# An antibody Fv against an Actinomycetes Post-SET domain-containing protein

The surface covered by this antibody Fv comprised a largely hydrophobic helix face, neighbouring strands of mixed polarity and several loops, one of them rich in acidic residues. It belonged to a Post-SET domain-containing protein from an Actinomycetes bacterium, and the sequence used may represent a single domain.

Target sequence: MTGRDEKPKPAERDLLSEVNAHVHAAARRFQGVEPEPDHWEFTCECGAPDCREAVSLTLAEYEAQRAAGQPVVAPGHRRHA

Starting Fv: VH: DVQLQESGPGLVKPSQSLSLTCSVTGYSITDSYFLNWIRQFPGNKLEWMGYIQYIGFTNYNPSLKNRVSITRDTSKNQFFLKLNSVTAEDTARYYCTRPGPRGRYWGQGTLVTVSA VL: DIVMTQSQKFMSTSVGDRVSITCKASQNIKNLLAWYQQKPGQSPKLLIYSASNRATGVPDRFTGSGSGTDFTLTINNMKSEDLADYFCQQSYTSPKTFGAGTKLELK

Computed backbone of the complex, before any changes:
């Protein structure tokens, strides 16, 4: 039995976004404010029930995605409506 | 300072399960983004086995064919590796690792030998 | 899986030399490549992250370069303490994969 036909609930997608916001805050605490191209691992926000992929982004890349209202997704993944 | 230390049996019989503990100090594993297990075979080949992330989601190397599970106990600040149905090919030094800013934290590794 | 190829298993070198170790990815991994150093009896130690950035405490003589599929670790003014195994590792997609390693030896 696969869960691929089920769409994720909005609360689950919001949880993934909040998890990544927590990762970002923790990473900024470690990295500080200096512009460094260190990559941090974020959780893919595509919402597929079996997706466990990481997304490697710099903090600047994550911040740009958030500012543009774009989801953080693994290569080839997209947020489902 | 962050330290990781692996522990567990050094000898496991074929067909049994390998179980290891990573004890973490200087860092709460609920703050850790992704906690990994990596092994190094005789001849130095390195293989990523999987991770558990801070809210408990796991991802595993498909090469392990669902033999692996990674779990944690946040009250003890530990995470665990279980590898089922081992063979001599699973003989390796097992490391737990954590990413960090401009660095990576590795345990010292623990040798596990699979032999009758 | 992304295959990481280090074509030289052994490299002979001398103190003071410039040494270049190569790593090739089987597909584009952008700059999501790390270099590790491992000395006998020790855990791997991160040298370079994101293809070209030195980890904390790594001497300036270590430099990383490349992007996409072709990457190089260069050691300028090689020192005796740099005799070790060197591994590349990609983190672009799961499963994370390592090169087979390059061992630096004295001539």

All structures and binding outcomes described here were predicted computationally, and none was measured. Binder residues carry the prefix H: (heavy chain) or L: (light chain), whereas target residues have none. Numbering runs sequentially along each chain. Each design applied a set of swaps to the parent, meaning the best design up to that point, and was compared with it.

## CDR-H1 and the light-chain loops

Design 1, H:Y33->H + H:F57->W + L:S94->K, was predicted to weaken binding. In the parent, H:Y33 lay against W40, H:F57 rested on L16, and L:S94 grazed E53. The variant could not be placed reliably on the target, so its contacts offered no explanation.

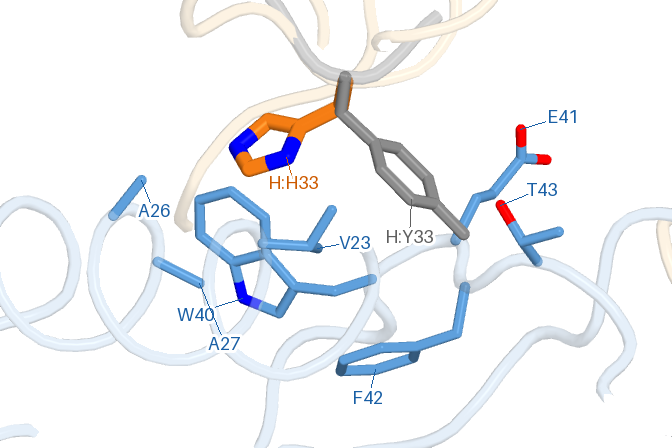
H:Y33->H near V23, A26 and W40, with the old side chain in gray, the new one in orange and target residues in blue. In every panel, a dashed line is a polar contact in that particular model; the text follows the consensus of the predictions, so the two can differ.

Design 2 carried H:S32->V + L:L32->V + L:S91->H and was predicted to strengthen binding greatly. H:S32 had made no lasting contact, whereas valine packed against V23, A26 and W40, and neighbouring H:Y33 gained F30. A small branched hydrocarbon plausibly suited this nonpolar patch between helix and strand better than a hydroxyl did. L:V32 kept the contact with H39 but gave up S56, while L:H91 retained the backbone hydrogen bond to S56 and added one from its side chain. The contributions could not be separated, and all three swaps entered the new parent.

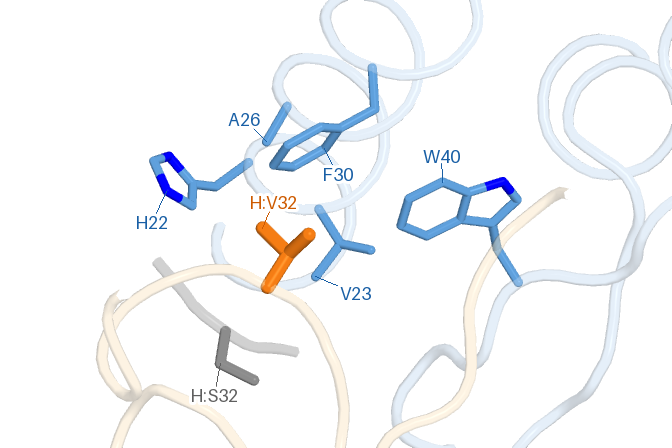
H:S32->V beside target H22, V23, A26, F30 and W40.

## CDR-H2 and the target strands

Weaker binding was predicted for design 3, H:Y51->I + H:Y54->N. H:Y51 had hydrogen-bonded to the backbone of R52 and A54, which an isoleucine side chain cannot do. H:Y54 had covered V19, H22 and V23 and bonded to the V19 backbone, but the smaller asparagine only brushed the helix. H:Y33 also lost F30 and W40, suggesting that the disturbance spread into CDR-H1.

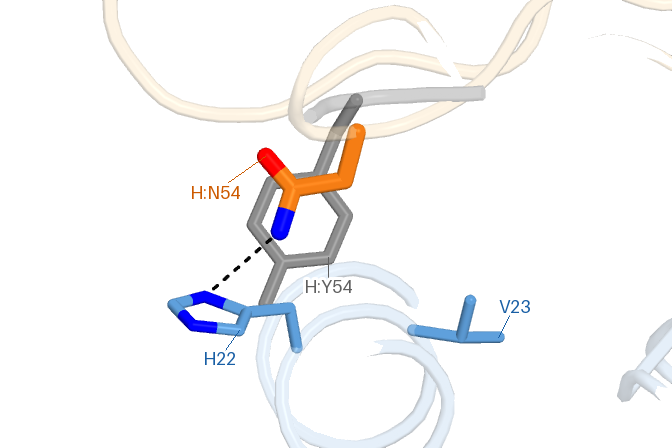
H:Y54->N near target H22 and V23, with the parent overlaid on the variant's pose.

In design 4, H:Y51->D + H:P101->A + L:K96->E was predicted to weaken binding severely. No dependable pose emerged. The swaps removed the tyrosine that bonded to R52 and A54, the proline that packed against W40, and the lysine that formed a salt bridge with E41. New carboxylates near E41 may have been repelled by it.

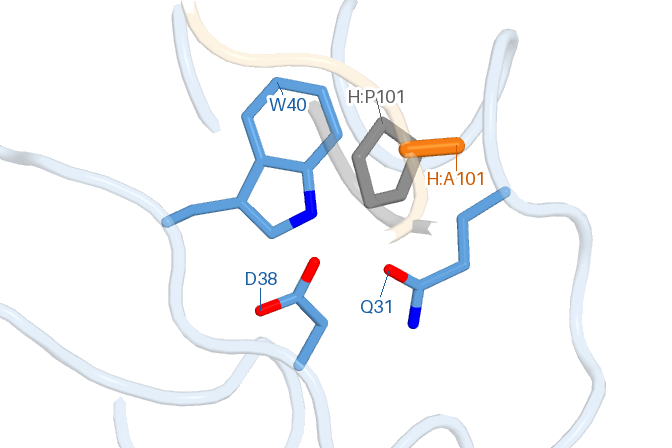
H:P101->A near target Q31, D38 and W40, with the variant overlaid on the parent's pose.

Design 5, H:F57->Y + L:V32->A + L:T93->R, was also predicted to bind far more weakly. H:Y57 preserved the packing against L16 and R52, and L:R93 gained packing and a hydrogen bond at P75. However, L:A32 no longer reached H39, and L:H91 lost its backbone bond to S56. Looser seating of the light chain may have outweighed the gains, although a cost from the added tyrosine hydroxyl could not be excluded.

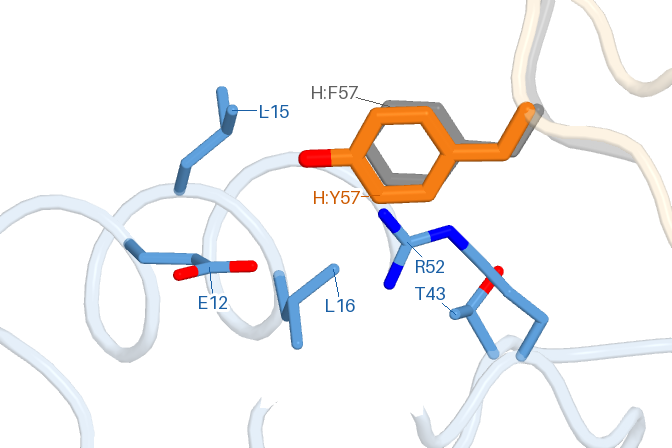
H:F57->Y among target L15, L16, T43 and R52.

## The helix face

With H:V32->A + L:S94->E, design 6 left predicted binding essentially unchanged. Alanine held V23 but lost A26 and W40, and H:Y33 slipped off F30. Meanwhile, L:E94 packed against and hydrogen-bonded with E53 and A54, where serine had hardly made contact. The light-chain gain may have offset the thinner hydrophobic packing. Design 2 remained the parent.

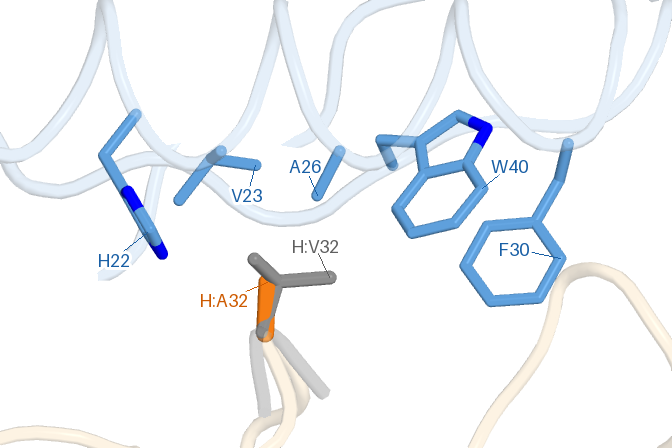
H:V32->A facing target V23, A26, F30 and W40.

Design 7, H:D31->L + H:Y33->F, was predicted neither to strengthen nor to weaken binding appreciably. H:D31 had only skimmed A26 and F30, and leucine found no stable partner. H:F33 packed against F30 and W40 as tyrosine had, which suggested that the ring mattered more there than the hydroxyl.

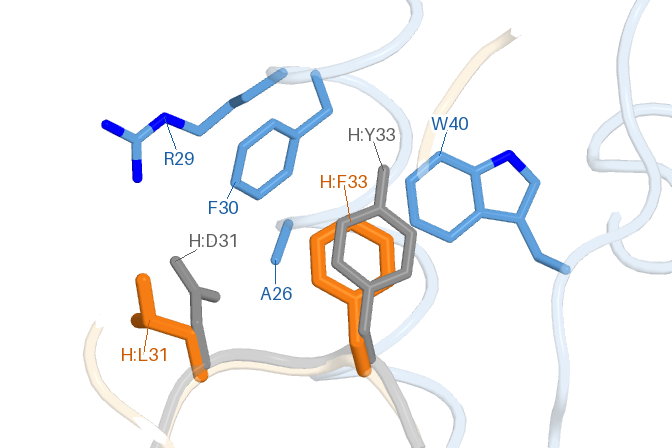
H:D31->L + H:Y33->F beside target A26, R29, F30 and W40.

The swaps of design 8, H:Y54->K + H:T58->K, were predicted to weaken binding sharply. H:K54 touched A26 instead of covering V19, H22 and V23, while H:K58 made no persistent contact. H:V32 also lost V23 and A26, and H:F34 lost A54. A flexible, charged side chain was probably a poor substitute for a broad ring on this mostly nonpolar helix face.

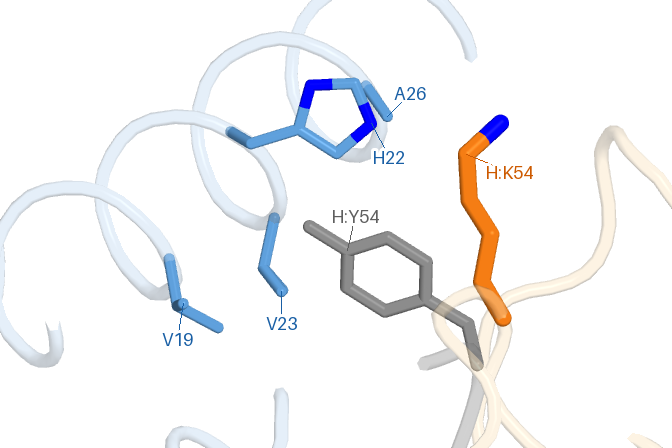
H:Y54->K against target V19, H22, V23 and A26.

Design 9 combined H:D31->N + H:I55->F + H:F57->D, and its predicted binding was much weaker. H:N31 had no steady partner, and H:F55 still met V19. H:D57, however, abandoned L16 and scarcely reached R52, forming no salt bridge despite the opposite charge. H:Y54 also lost V23 and its bond to V19. Uncovering L16 was a likely cost, and the bulkier H:F55 may have disturbed its neighbour.

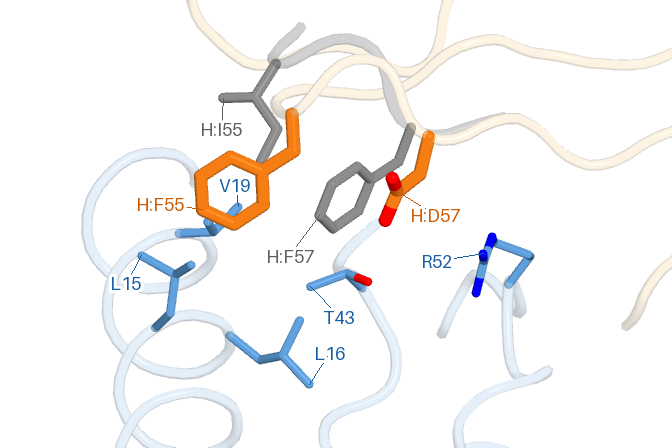
H:I55->F + H:F57->D near target L16, V19 and R52.

For design 10, H:D31->N + H:Y54->L + L:Y92->I, a large weakening was again predicted. H:N31 stayed peripheral, H:L54 retained only H22, and L:I92 lost the tyrosine's contact with P75. Although H:Y27 gained F30, H:V32 and H:F34 shed the same contacts as in design 8. That recurrence suggested that H:Y54 helped seat CDR-H1 and that hydrophobicity alone could not replace it.

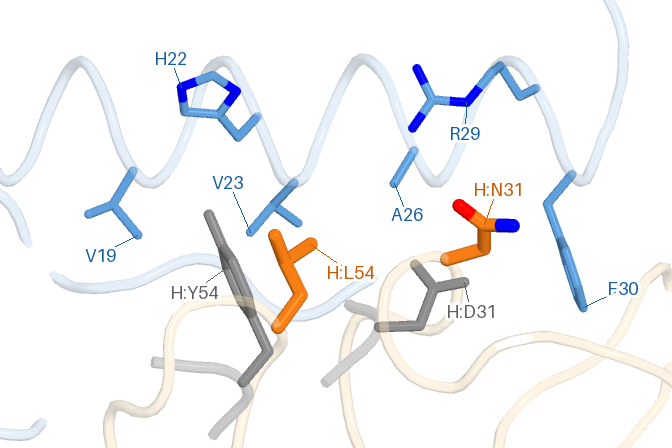
H:D31->N + H:Y54->L along target V19, H22, V23, A26, R29 and F30.

## The central strand and CDR-H3

Design 11, H:N59->G + H:G100->Y, was predicted to bind about as well as the parent. Glycine gave up most of the contact with R52, and H:Y100, for all its bulk, only grazed D38, as glycine had. H:Y51 lost its hold on A54 and H:Y33 lost F30. The contacts did not explain why these losses were tolerated.

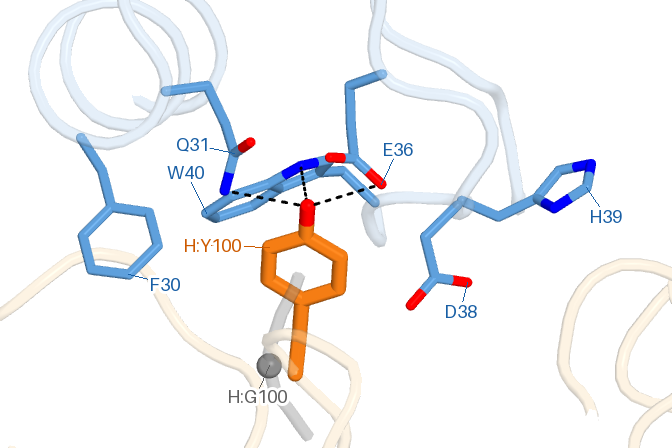
H:G100->Y near target F30, Q31, D38 and W40.

Predicted binding also held steady in design 12, H:F34->L + H:Y51->F + H:P99->R. H:L34 kept E41 but not A54, and H:F51 packed against A54 without the tyrosine's hydrogen bonds. The bonds from H:Q53 to T43 and from H:Y54 to V19 disappeared too. In possible compensation, H:R99 formed a salt bridge with D38 and bonded to the H39 backbone, whereas proline had merely brushed E41. The swaps were not carried forward.

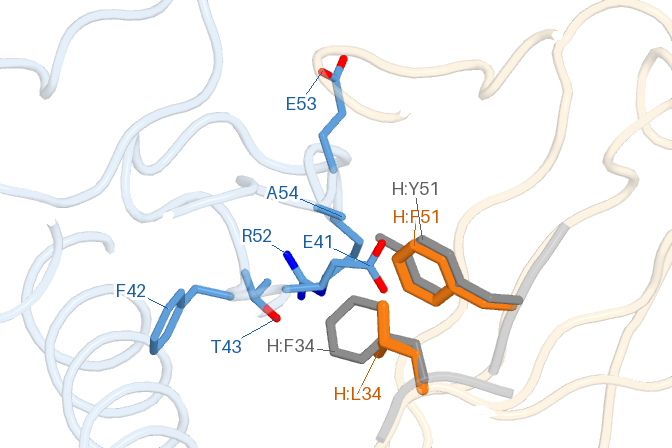
H:F34->L + H:Y51->F over target E41, T43, R52 and A54.

Design 13 introduced H:F34->K + H:Y54->V and was predicted to weaken binding greatly. It removed both the ring that lay on E41 and A54 and the ring that covered the helix. Without a trustworthy pose, it was unknown whether lysine could pair with E41, but the outcome agreed with the other replacements of H:Y54.

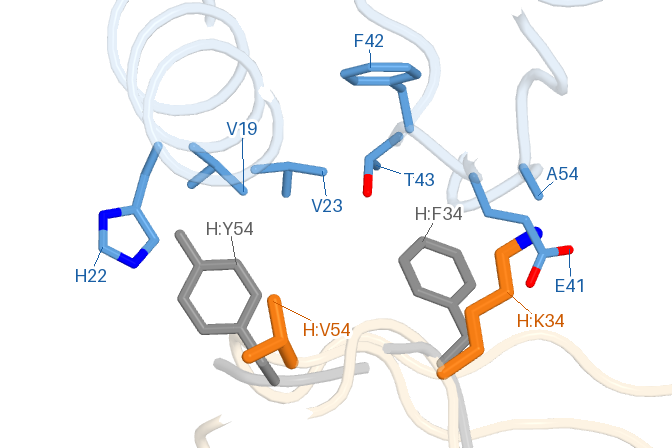
H:F34->K + H:Y54->V near target V19, H22, V23, E41 and A54, with the variant overlaid on the parent's pose.

In design 14, H:F34->H + H:Q53->L + L:H91->S was predicted to weaken binding. H:H34 gained hydrogen bonds to E41 and T43, but H:L53 lost the glutamine's bond to T43 and put little packing in its place. Returning to L:S91 removed the side-chain bond to S56, and H:Y54 lost its bond to V19. The result was consistent with a useful role for L:H91, without isolating it.

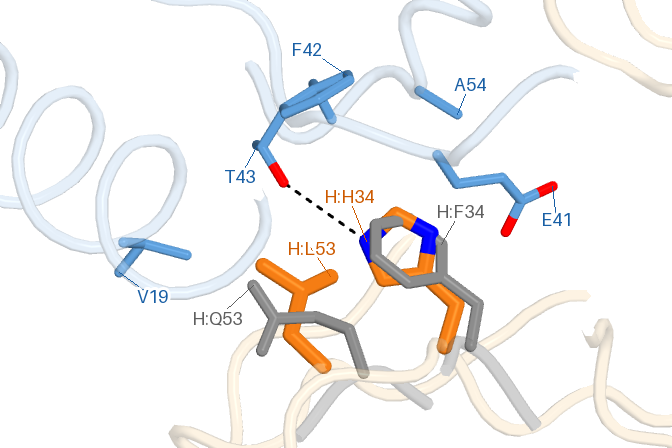
H:F34->H + H:Q53->L beside target V19, E41, T43 and A54.

Design 15, H:Q53->M + H:G103->Q, was predicted to strengthen binding. Methionine exchanged the hydrogen bond to T43 for packing, perhaps because its long, flexible chain could settle against the threonine where branched leucine had not. H:Q103 made only glancing contact with D38, but adjacent H:R102 gained a backbone hydrogen bond to that residue, so either swap could have helped. H:Y54 lost V23 and its bond to the V19 backbone, implying that these were dispensable. This design became the parent.

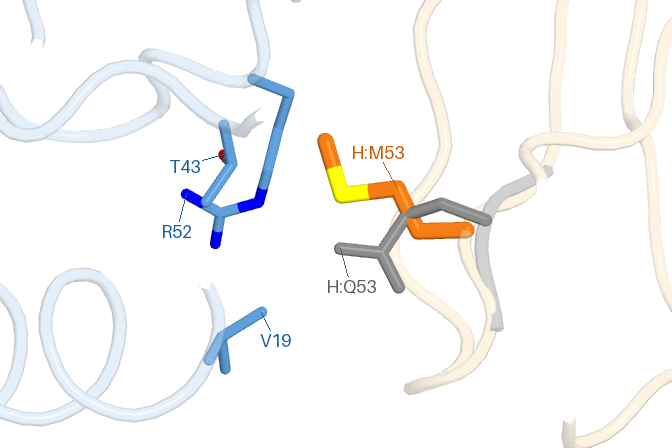
H:Q53->M among target V19, T43 and R52.

## The acidic loop and the interface rim

Design 16 made the swaps H:F57->L + L:Y49->K, which were predicted to weaken binding. Leucine kept R52 but fell short of L16. The framework residue L:Y49 had packed against E36 and D38 and bonded to the E36 backbone. Lysine gave up E36 and formed a salt bridge with D38, while H:R104 lost its own bridge and H:R102 its backbone bond to that aspartate. The new charge therefore seemed to displace existing partners.

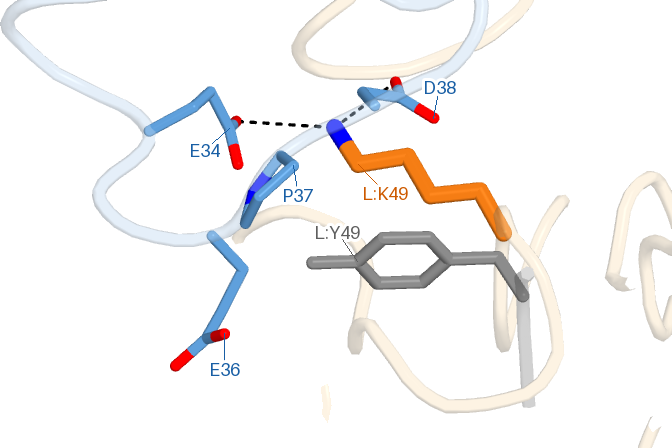
L:Y49->K beside target E34, E36, P37 and D38.

A loss of binding strength was predicted for design 17, H:Y33->G + H:R102->G + L:Y49->K. H:G33 had no side chain to lay against F30 and W40, and H:G102 only skirted E34 and D38, both of which arginine had engaged. L:K49 now paired with E34, but the bridge from H:R104 to D38 was again lost. New light-chain hydrogen bonds to the loop apparently did not repay the missing packing, and the glycines may also have loosened the heavy-chain loops.

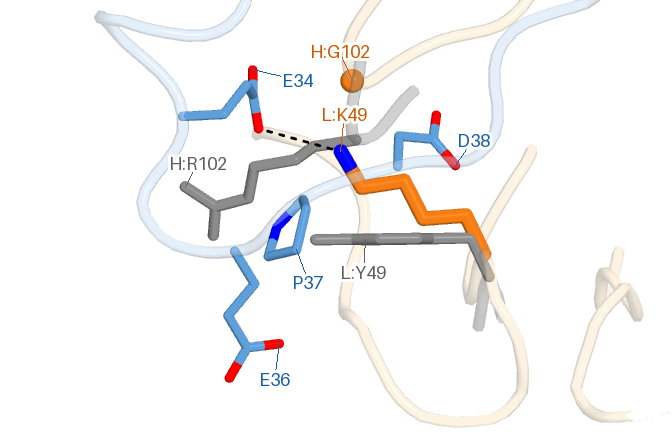
H:R102->G + L:Y49->K around target E34, E36, P37 and D38.

Design 18, H:Y33->G + H:F57->W + L:S94->T, was predicted to bind more weakly than the parent. Tryptophan kept the contacts with L16 and R52, and L:T94 added hydrogen bonds to E53, but H:G33 again left F30 and W40 without its ring. That loss was the most visible cost, although H:W57 had also appeared in design 1 and could have contributed.

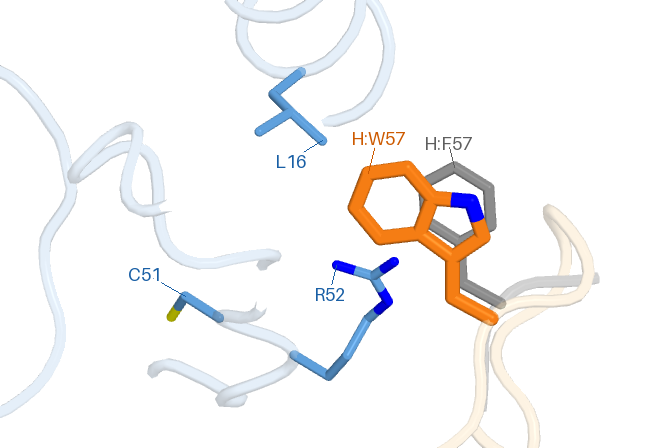
H:F57->W near target L16, C51 and R52.

## The whole interface

Design 15 was the best overall and was predicted to bind far more strongly than the starting Fv, with moderate confidence in its modelled interface. It carried H:S32->V + H:Q53->M + H:G103->Q + L:L32->V + L:S91->H.

Final Fv: VH: DVQLQESGPGLVKPSQSLSLTCSVTGYSITDVYFLNWIRQFPGNKLEWMGYIMYIGFTNYNPSLKNRVSITRDTSKNQFFLKLNSVTAEDTARYYCTRPGPRQRYWGQGTLVTVSA VL: DIVMTQSQKFMSTSVGDRVSITCKASQNIKNVLAWYQQKPGQSPKLLIYSASNRATGVPDRFTGSGSGTDFTLTINNMKSEDLADYFCQQHYTSPKTFGAGTKLELK

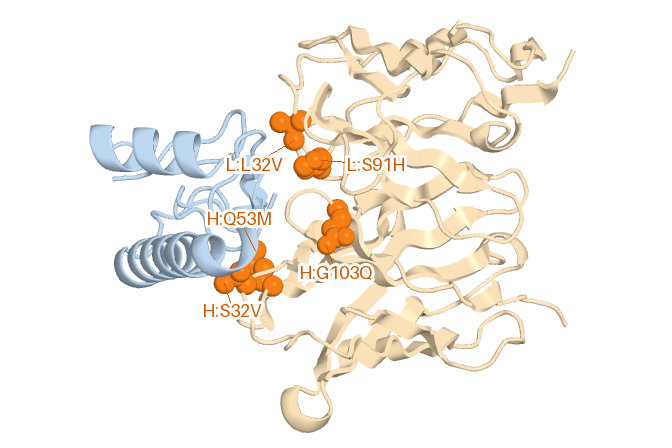
The final complex, with the target in pale blue, the binder in pale orange and side chains that differ from the start as orange spheres.

The predictions favored a nonpolar, ring-rich heavy-chain surface over the helix and W40. It consisted of a small hydrophobic residue at H:32 against V23 and A26, tyrosine or phenylalanine at H:33 against F30 and W40, tyrosine at H:54 over V19 and H22, and phenylalanine at H:57 spanning L16 and R52. Along the strands, they favored methionine at H:53 on T43, a ring at H:51 beside A54, a hydrophobic residue at H:34 and lysine at L:96 opposite E41. Histidine at L:91 bonded to S56, with valine at L:32 resting on H39. The acidic loop was best served by L:Y49, H:R102 and H:R104 together.

The predictions disfavored designs that replaced H:Y54 or H:F57, stripped the ring from H:33, placed acids near E41 or put lysine at L:49. Because every design changed several residues, these preferences remained inferences. Across the series, extra hydrogen bonds or salt bridges at the rim at best appeared to offset lost packing, and the designs predicted to strengthen binding added packing while keeping the aromatic residues in place.